The target was a DUF2199 domain-containing protein from Mucilaginibacter.

Target sequence: MGAFNILKTEIPCINCNKLFPVEIQFKFGFKRQLKYQLYEKIIRTDGEDKGKGDIGAPNLPAVNVYGIAENAVCPYCSFFNPEEFDIRVEYDVLKKVNVMKDYQRYLSGNEGNYYEI

Starting nanobody sequence (numbered sequentially along the chain): DVQLVESGGGLVHPGGSLRLSCAASGRTFSIRVMGWFRQAPGKDREFVAAIRWRMGRTYYADSVQGRFTISRDNDKNSVYLQMNSLKPEDTAVYYCAAAVRNLLHFPPDEFDYWGRGTQVTVSS

Computed backbone of the complex, before any changes:
């Protein structure tokens, strides 16, 4: 099982528009399966050696972080929603989540984990 | 358990094409990602392509982008790899793999089930 963090949030179903809970996996900051909600600040190591460094430089002004949902099935209408997300992070604060718009931006570097806006 | 059986390998001249197939059987309802890996003699197994089973988005290694196409047939629980413009560097044993959870990225150690592989040889 790879090391990643989890963002717990709600998204509107594209079929029925009801909000439903999702858990979105991402790699940014200290990746030790930490659980976050929106508006929380990304936790980072203070120089401790865990065999791997943190993902992304601290306090970048704006980035999109690649997110993948474990399950995006609407519990109300059973519709299979999109599973890939842009997680907006600003100065290490998780600001918002949108359905991914441009997967190609993630191919340009950073192992596909994020890109700077 | 999930069982994966590859087919379609063979010998082809450079510039040629092959189509690999991978049939999944068993508890296939649990599959979230299917992919192809390859291993040349003396080298590590490397990622070739993957497809997310429910949403259908595809992913490719840089070395095959634009030449290979992964696709699926959900009714047959099968995934395919169309390989065009083949080069001698594509010579390898090709393995089908399946994961029973969505993966953030596609390292081989995150895949749960593997086929036995099918040989692809690209030679003059």
């Amino acid at each position: 099982m790879g090391a990643f963090n989890i963002l717990k949030t709600e998204i509107p179903c594209i079929n029925c528009n009801k909000l439903f809970p999702v858990e979105i996996q991402f790699k940014f900051g200290f990746k030790r399966q930490l659980k976050y909600q929106l508006y929380e600040k990304i936790i980072r190591t203070d120089g401790e050696d865990k065999g791997k460094g943190d993902i992304g430089a601290p306090n970048l002004p704006a980035v999109n972080v690649y997110g993948i949902a474990e399950n995006a099935v609407c519990p109300y209408c059973s519709f299979f929603n999109p599973e890939e997300f842009d997680i907006r992070v600003e100065y290490d604060v998780l600001k918002k989540v949108n359905v991914m718009k441009d997967y190609q931006r993630y191919l340009s570097g950073n192992e596909g984990n994020y890109y700077e806006i | 358990d999930v069982q994966l059986v590859e087919s379609g390998g063979g010998l082809v001249h450079p510039g040629g094409s092959l189509r690999l197939s991978c049939a999944a059987s068993g508890r296939t309802f649990s599959i979230r990602v299917m992919g192809w890996f390859r291993q040349a003699p003396g080298k590590d197994r490397e990622f070739v392509a993957a497809i997310r089973w429910r949403m259908g988005r595809t992913y490719y290694a840089d070395s095959v982008q634009g030449r290979f196409t992964i696709s699926r047939d959900n009714d047959k629980n099968s995934v395919y790899l169309q390989m065009n413009s083949l080069k001698p560097e594509d010579t390898a044993v090709y393995y089908c793999a399946a994961a029973v959870r969505n993966l953030l990225h596609f390292p081989p150690d995150e895949f749960d089930y593997w086929g036995r592989g099918t040989q692809v040889t690209v030679s003059s």

Nothing was measured in a laboratory: the structures and the effects of all substitutions were computed predictions.

## Trial 1: Positions 52 and 104

Arg52→Lys + Leu104→Arg in the binder reduced predicted binding, so the starting design remained the parent sequence. Arg52, in CDR2, had formed a salt bridge with target Glu84 and a hydrogen bond to target Tyr66. Leu104, in CDR3, had rested against target Phe4, Gln25, Phe26, Lys27, Tyr66 and Ile68.

The variant could not be placed reliably on the target, so its contacts were unknown. Lysine keeps the charge but lacks arginine's broad hydrogen-bonding group, while Arg104 would bring a positive charge to a largely nonpolar patch beside Lys27. Either could have been responsible.

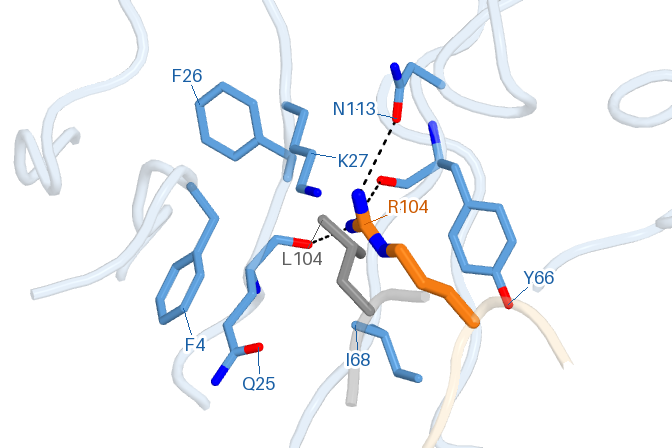
Leu104→Arg, with the old side chain in gray, the new one in orange, and target residues including Phe4, Lys27, Tyr66 and Ile68 in blue. Each close-up shows one of several predicted models, with close polar atoms joined by dashes; some don't hold up in repeat predictions, and the text doesn't count them.

## Trial 2: Positions 59 and 102

With Tyr59→Phe + Asn102→Phe, predicted binding was greatly reduced. Binder Tyr59, in CDR2, had hydrogen-bonded to target Glu84 and leaned on target Tyr103. Binder Asn102, in CDR3, had touched the target's Ile68 and hydrogen-bonded to its Glu83 and Ala69 backbone. No dependable pose emerged, but a phenylalanine side chain cannot make these hydrogen bonds, which plausibly explained the loss. Neither substitution was kept.

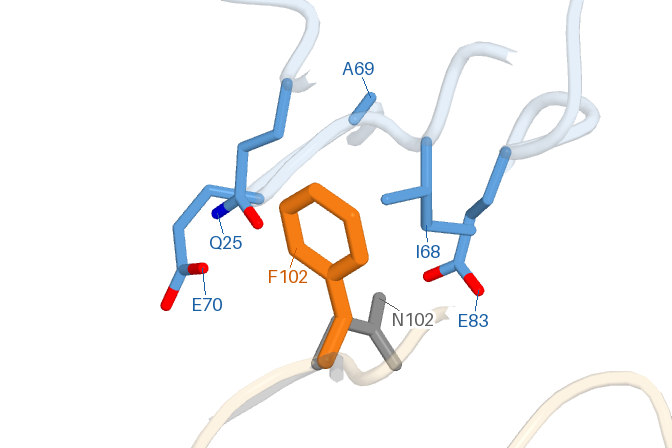
Asn102→Phe, overlaid on the parent's pose, near target Ile68, Ala69, Glu70 and Glu83.

## Trial 3: Position 104

Leu104→Met improved predicted binding and entered the parent sequence. Methionine kept leucine's target neighbors except Phe4, and its backbone gained a hydrogen bond to target Tyr66. Elsewhere, binder Met55 gained contact with target Phe80 and Asn81, while some packing was lost, including that of binder His105 on target Lys27. The flexible, unbranched side chain may have let the loops settle more favorably.

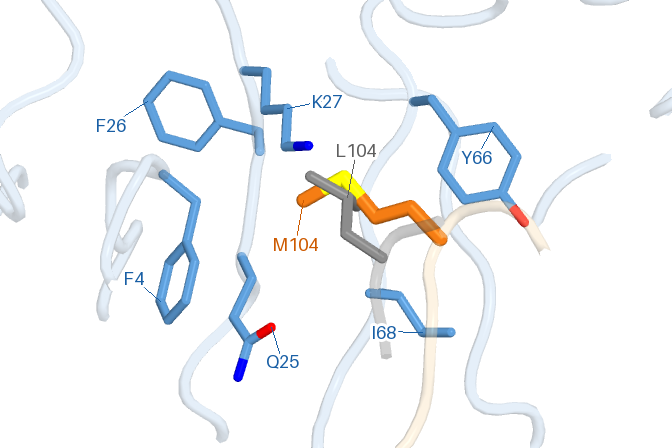
Leu104→Met among target Phe4, Gln25, Phe26, Lys27, Tyr66 and Ile68.

## Trial 4: Positions 102 and 103

Asn102→Asp + Leu103→Phe sharply reduced predicted binding and was discarded. Binder Asn102 had hydrogen-bonded to target Glu83 and the backbone of Ala69, whereas binder Leu103 had only grazed target Tyr66 and Ile68. The new pose was uncertain. Aspartate would replace a hydrogen-bond donor with a negative charge near target Glu70 and Glu83, making repulsion a reasonable explanation, although the added phenylalanine ring could also have interfered.

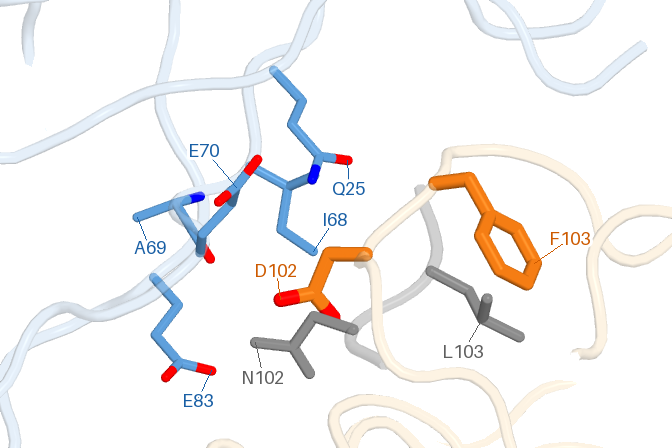
Asn102→Asp + Leu103→Phe beside target Gln25, Ile68, Ala69, Glu70 and Glu83.

## Trial 5: Positions 52 and 103

After Arg52→Glu + Leu103→Tyr, predicted binding was again greatly reduced, and the parent sequence stood. Binder Arg52 had paired with target Glu84, so reversing its charge probably turned attraction into repulsion. There was no trustworthy pose to confirm this, and the effect of tyrosine at the binder's lightly engaged position 103 could not be separated out.

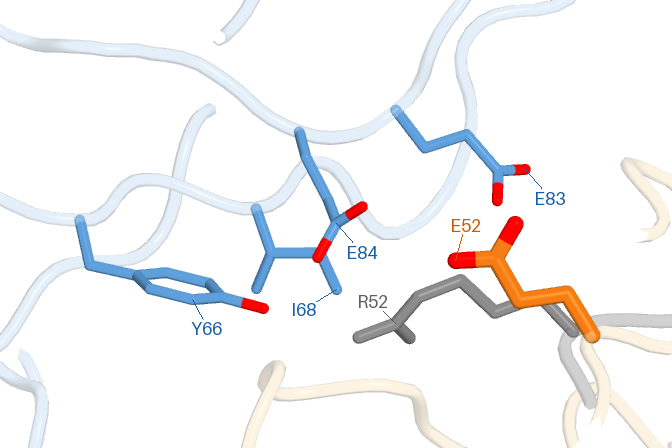
Arg52→Glu, superimposed on the parent's pose, with target Tyr66, Ile68, Glu83 and Glu84.

## Trial 6: Positions 55 and 105

Met55→Tyr + His105→Trp improved predicted binding, and both substitutions were carried forward. In CDR3, Trp105 preserved histidine's packing on target Tyr66 and Gly112 and its hydrogen bond to the Gly112 backbone. It also reached Tyr103, Tyr106 and Leu107 on a target helix, a hydrophobic surface well suited to a large indole ring.

In CDR2, Met55 had lain along target Phe80, Asn81 and Pro82, whereas Tyr55 met Pro82 and Glu83 and hydrogen-bonded to Glu84. Either substitution, or both, could have supplied the gain.

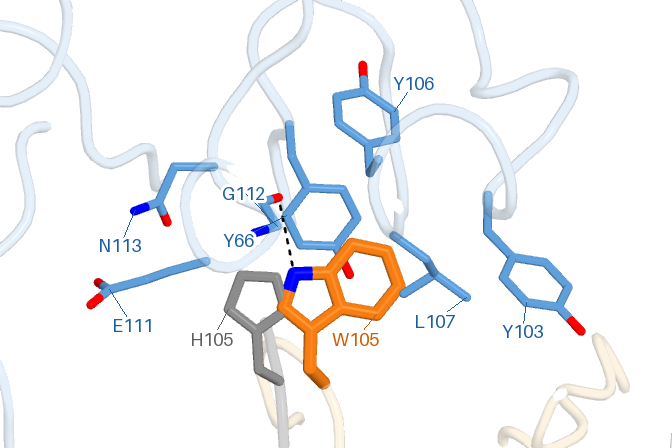
His105→Trp with target Tyr66, Tyr103, Tyr106, Leu107 and Gly112.

## Trial 7: Positions 102 and 104

Asn102→Gln + Met104→Tyr improved predicted binding further, giving a new parent sequence. Glutamine, an amide one carbon longer than asparagine, retained the hydrogen bonds to target Glu83 and the Ala69 backbone, and packed against Glu70 as well as Ile68. Tyr104 gave up target Gln25 and Phe26, stayed against Lys27, Tyr66 and Ile68, and added a hydrogen bond to Asn113. Binder framework residue Gln65 also gained a hydrogen bond to target Tyr103. The added polar contacts may have helped, but neither substitution was tested alone.

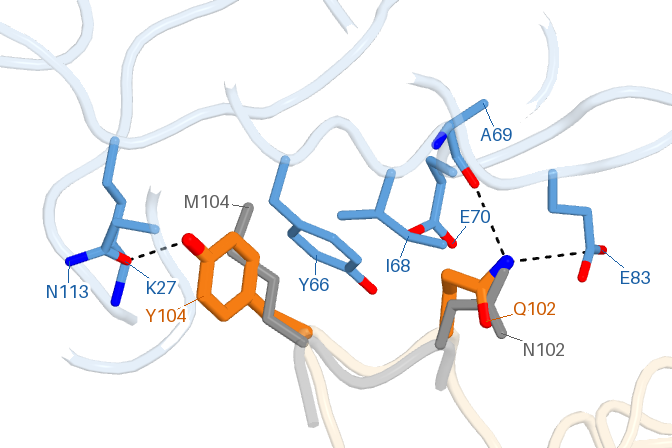
Asn102→Gln + Met104→Tyr amid target Lys27, Tyr66, Ile68, Glu70, Glu83 and Asn113.

## Trial 8: Positions 54 and 57

The CDR2 pair Arg54→Trp + Arg57→Gln strongly reduced predicted binding and was dropped. Arg54 had rested on target Phe80, while Arg57 had only brushed target Glu84, Met100, Lys101 and Tyr103. The variant had no reliable placement. A rigid indole might have fitted poorly beside Phe80, or removing both positive charges might have weakened attraction to this acidic region.

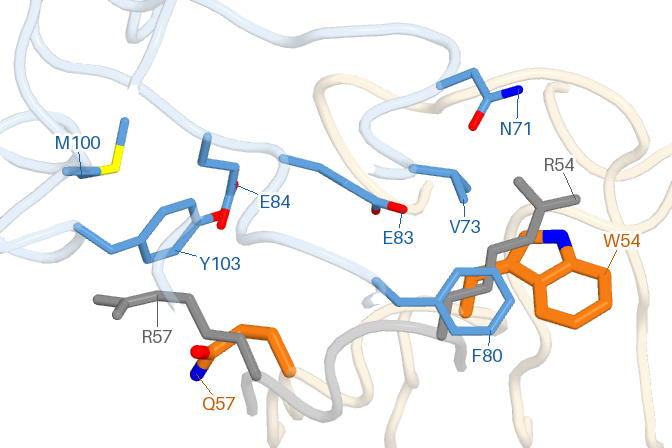
Arg54→Trp + Arg57→Gln near target Phe80, Glu84, Met100 and Tyr103.

## Trial 9: Positions 54 and 55

Arg54→Phe + Tyr55→Val also left predicted binding greatly reduced, and neither was retained. In the parent, binder Arg54 lay against target Phe80, and Tyr55 now sat on target Asn81 and Pro82. The new contacts could not be established. Short, branched valine may have failed to reach that loop, though another loss with a large aromatic at position 54 cast suspicion there too.

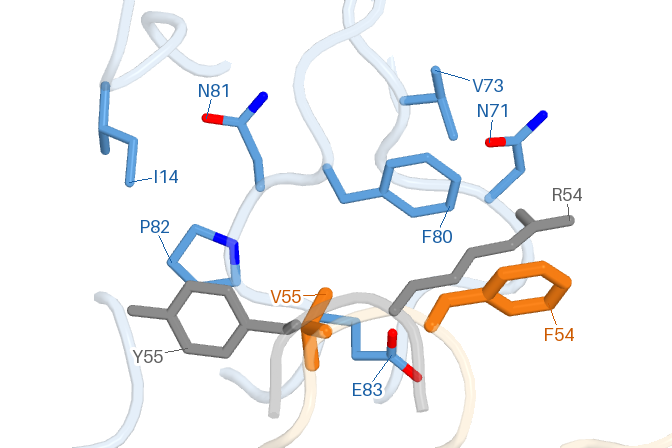
Arg54→Phe + Tyr55→Val alongside target Phe80, Asn81, Pro82 and Glu83.

## Trial 10: Positions 29 and 57

With Phe29→Ser + Arg57→Gln, predicted binding was improved, and both joined the parent sequence. Binder position 29, in CDR1, had no persistent target contact before or after, and Gln57 only skimmed target Glu84. The contacts therefore did not explain the gain. Because Arg57→Gln was tolerated here, Arg54→Trp became the likelier cause of the loss in trial 8.

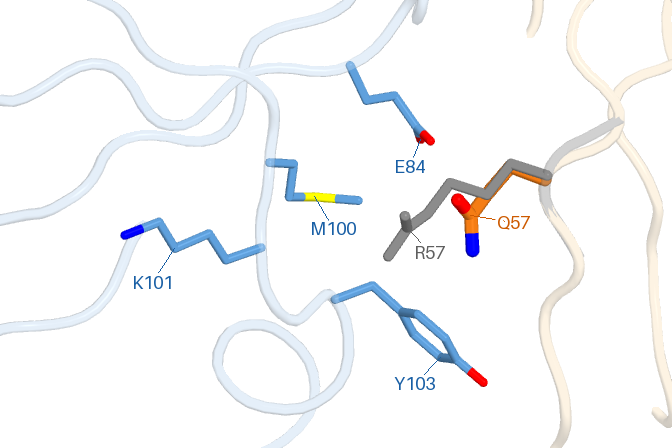
Arg57→Gln with target Glu84, Met100, Lys101 and Tyr103.

## Trial 11: Positions 59 and 102

Tyr59→Gln + Gln102→Met reduced predicted binding severely, leaving the parent sequence in place. No convincing pose was found. Glutamine at 59 lacked the ring that had lain against target Glu84 and Tyr103. Methionine at 102 offered similar length without the amide that had bonded to target Glu83 and the Ala69 backbone. As in trial 2, both sites were disturbed together, so their contributions stayed unresolved.

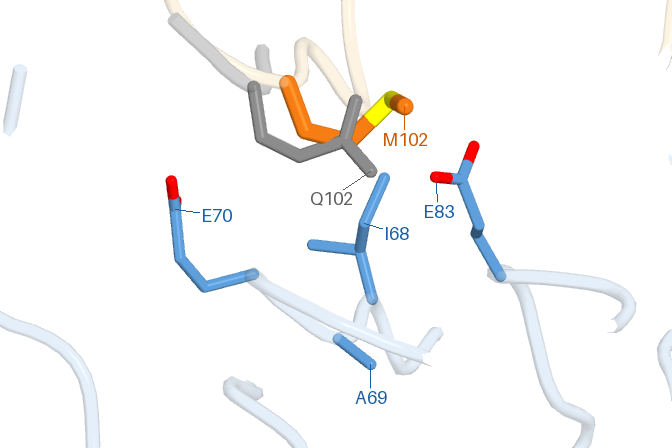
Gln102→Met, laid onto the parent's pose, beside target Ile68, Ala69, Glu70 and Glu83.

## Trial 12: Positions 55 and 104

Tyr55→Ser + Tyr104→Phe reduced predicted binding and was set aside. Ser55 touched target Glu83 in place of Asn81 and Pro82. Phe104 spread across more of its target patch, adding Gln25, Phe26 and Ile68, and its backbone hydrogen-bonded to Tyr66, but the bond to Asn113 disappeared. The broader packing apparently did not make up for the missing hydroxyl, the smaller residue at 55, or both.

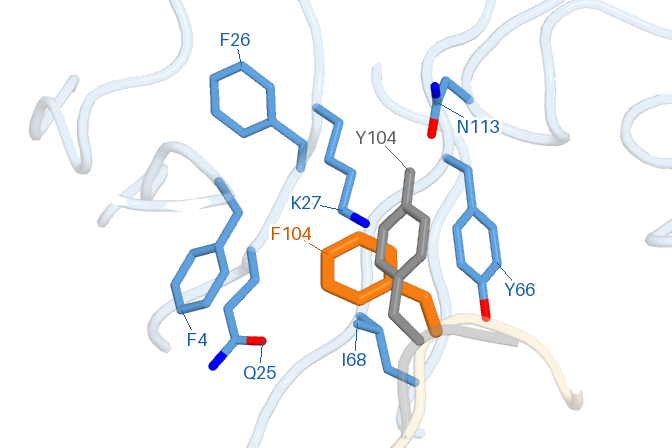
Tyr104→Phe among target Phe4, Phe26, Lys27, Tyr66, Ile68 and Asn113.

## Trial 13: Positions 55 and 59

For Tyr55→Glu + Tyr59→Leu, predicted binding was greatly reduced, so both tyrosines stayed. The variant's position on the target was uncertain. Glutamate would exchange the ring lying on target Asn81 and Pro82 for a negative charge near Glu83, and leucine could not reproduce Tyr59's hydrogen bond to target Glu84. Both were plausible liabilities.

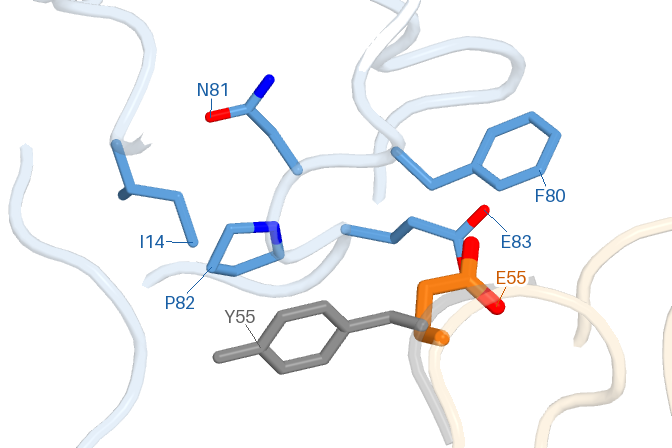
Tyr55→Glu, overlaid on the parent's pose, near target Phe80, Asn81, Pro82 and Glu83.

## Trial 14: Position 59

Tyr59→His alone sharply reduced predicted binding and was not adopted. Like tyrosine, histidine hydrogen-bonded to target Glu84 and packed against Glu84 and Tyr103, so the local contacts did not explain the drop.

Farther away, despite some new contacts, binder Arg32 lost its salt bridge to target Glu83, and binder Gln65 and the Tyr60 backbone lost their hydrogen bonds to target Tyr103. Tyrosine's longer reach may have held the nanobody in an orientation that supported those interactions.

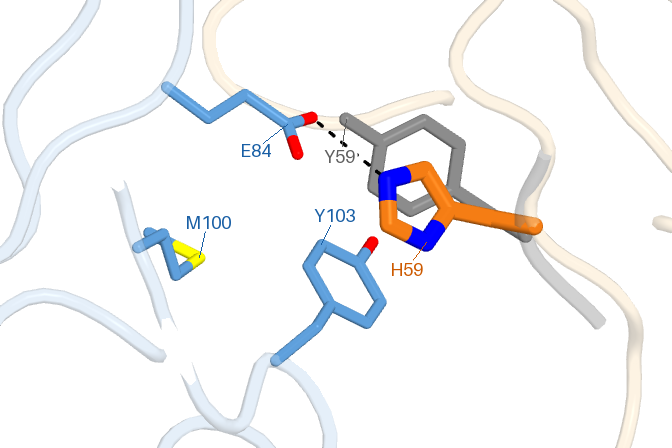
Tyr59→His with target Glu84, Met100 and Tyr103.

## Trial 15: Position 54

Arg54→His left predicted binding essentially unchanged, and the parent sequence kept arginine. Both side chains rested on target Phe80. Since histidine is mostly neutral at physiological pH, a positive charge seemed unnecessary here. A small polar ring was evidently acceptable, so any harm from tryptophan or phenylalanine more likely reflected size or hydrophobicity than aromatic character itself.

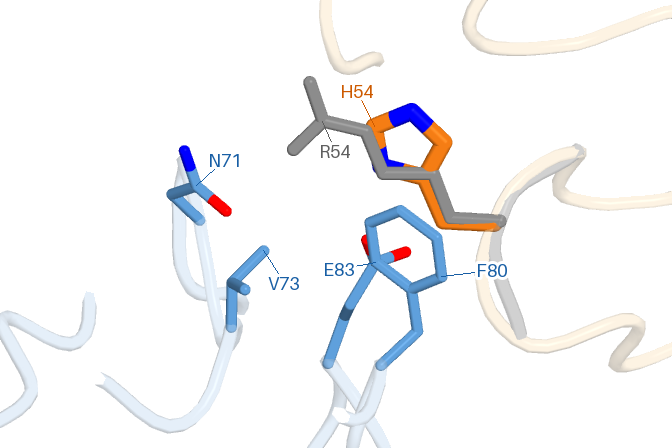
Arg54→His beside target Asn71, Val73, Phe80 and Glu83.

## Trial 16: Positions 102 and 104

With Gln102→Asn + Tyr104→Phe, predicted binding was reduced, and the parent sequence was retained. Asn102 kept the hydrogen bonds to target Ala69 and Glu83 but traded packing on Glu70 for a bond from its own backbone. Phe104 again packed more widely while losing the bond to target Asn113, and binder Gln65 lost its bond to target Tyr103. Together with trial 12, this suggested that the Tyr104 hydroxyl was useful, although neither trial isolated it.

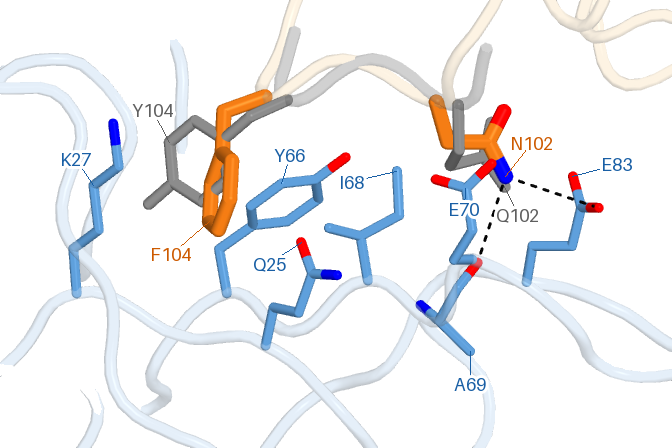
Gln102→Asn + Tyr104→Phe amid target Lys27, Tyr66, Ile68, Ala69, Glu70 and Glu83.

## Trial 17: Positions 104 and 105

Tyr104→Trp + Trp105→Leu greatly reduced predicted binding and was discarded. Trp104 covered more of its patch but made no hydrogen bond to target Asn113. Leu105 touched target Tyr103 and Leu107, giving up Tyr66, Tyr106 and Gly112, including the bond to the Gly112 backbone. The binder framework also lost its hydrogen bonds to target Tyr103 and Gln104. Shifting bulk from position 105 to 104 may have unsettled the wider interface.

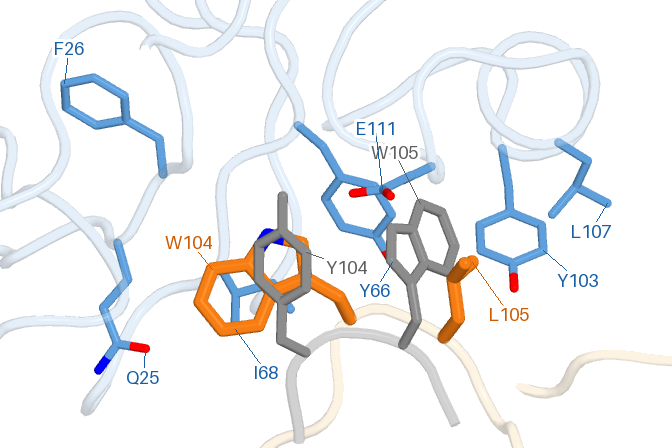
Tyr104→Trp + Trp105→Leu with target Phe26, Tyr66, Ile68, Tyr103 and Leu107.

## The resulting design

The best design came from trial 10 and carried Phe29→Ser + Met55→Tyr + Arg57→Gln + Asn102→Gln + Leu104→Tyr + His105→Trp. Its predicted binding was greatly improved over the start, and its interface was modelled with confidence.

Final sequence: DVQLVESGGGLVHPGGSLRLSCAASGRTSSIRVMGWFRQAPGKDREFVAAIRWRYGQTYYADSVQGRFTISRDNDKNSVYLQMNSLKPEDTAVYYCAAAVRQLYWFPPDEFDYWGRGTQVTVSS

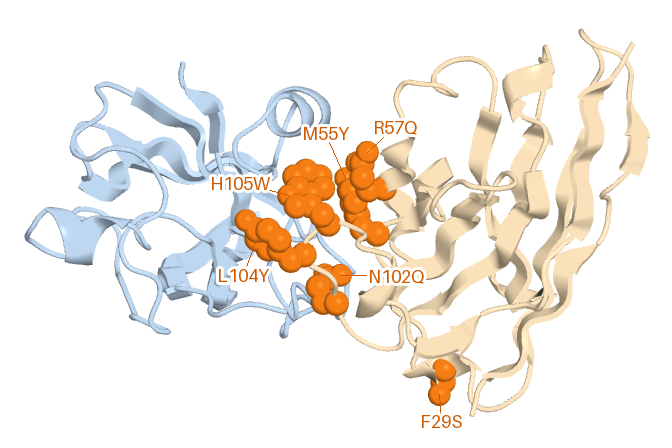
The whole final complex, with the target in pale blue, the binder in pale orange and side chains that differ from the start as orange spheres.

## What this target wants from a binder

The predictions favored positive charges and hydrogen-bond donors facing the target's Glu70, Glu83 and Glu84. Binder Arg52 and Tyr59 engaged Glu84, an amide at 102 linked Glu83 with the Ala69 backbone, and Arg32, never varied, paired with Glu70 and Glu83. Tyrosine at 59 had the most direct support, since even histidine fell far short.

The predictions also favored large aromatics with polar groups: binder Tyr104 against target Phe4, Lys27 and Tyr66 with a bond to Asn113, Trp105 between target Tyr66, the helix and Gly112, and Tyr55 on target Asn81 and Pro82. Framework Tyr60 and Gln65 added hydrogen bonds to that helix. Binder position 54 accepted arginine or histidine, while 29 and 57 made little or no contact.

The choices to avoid, inferred mostly from paired substitutions, were acids at binder positions 52, 55 and 102, nonpolar residues at 59 and 102, bulky hydrophobic rings at 54 and 103, arginine at 104, and smaller side chains at 55 and 105. Touching more of the target did not by itself improve predicted binding, and the favored designs combined packing with well-placed hydrogen bonds.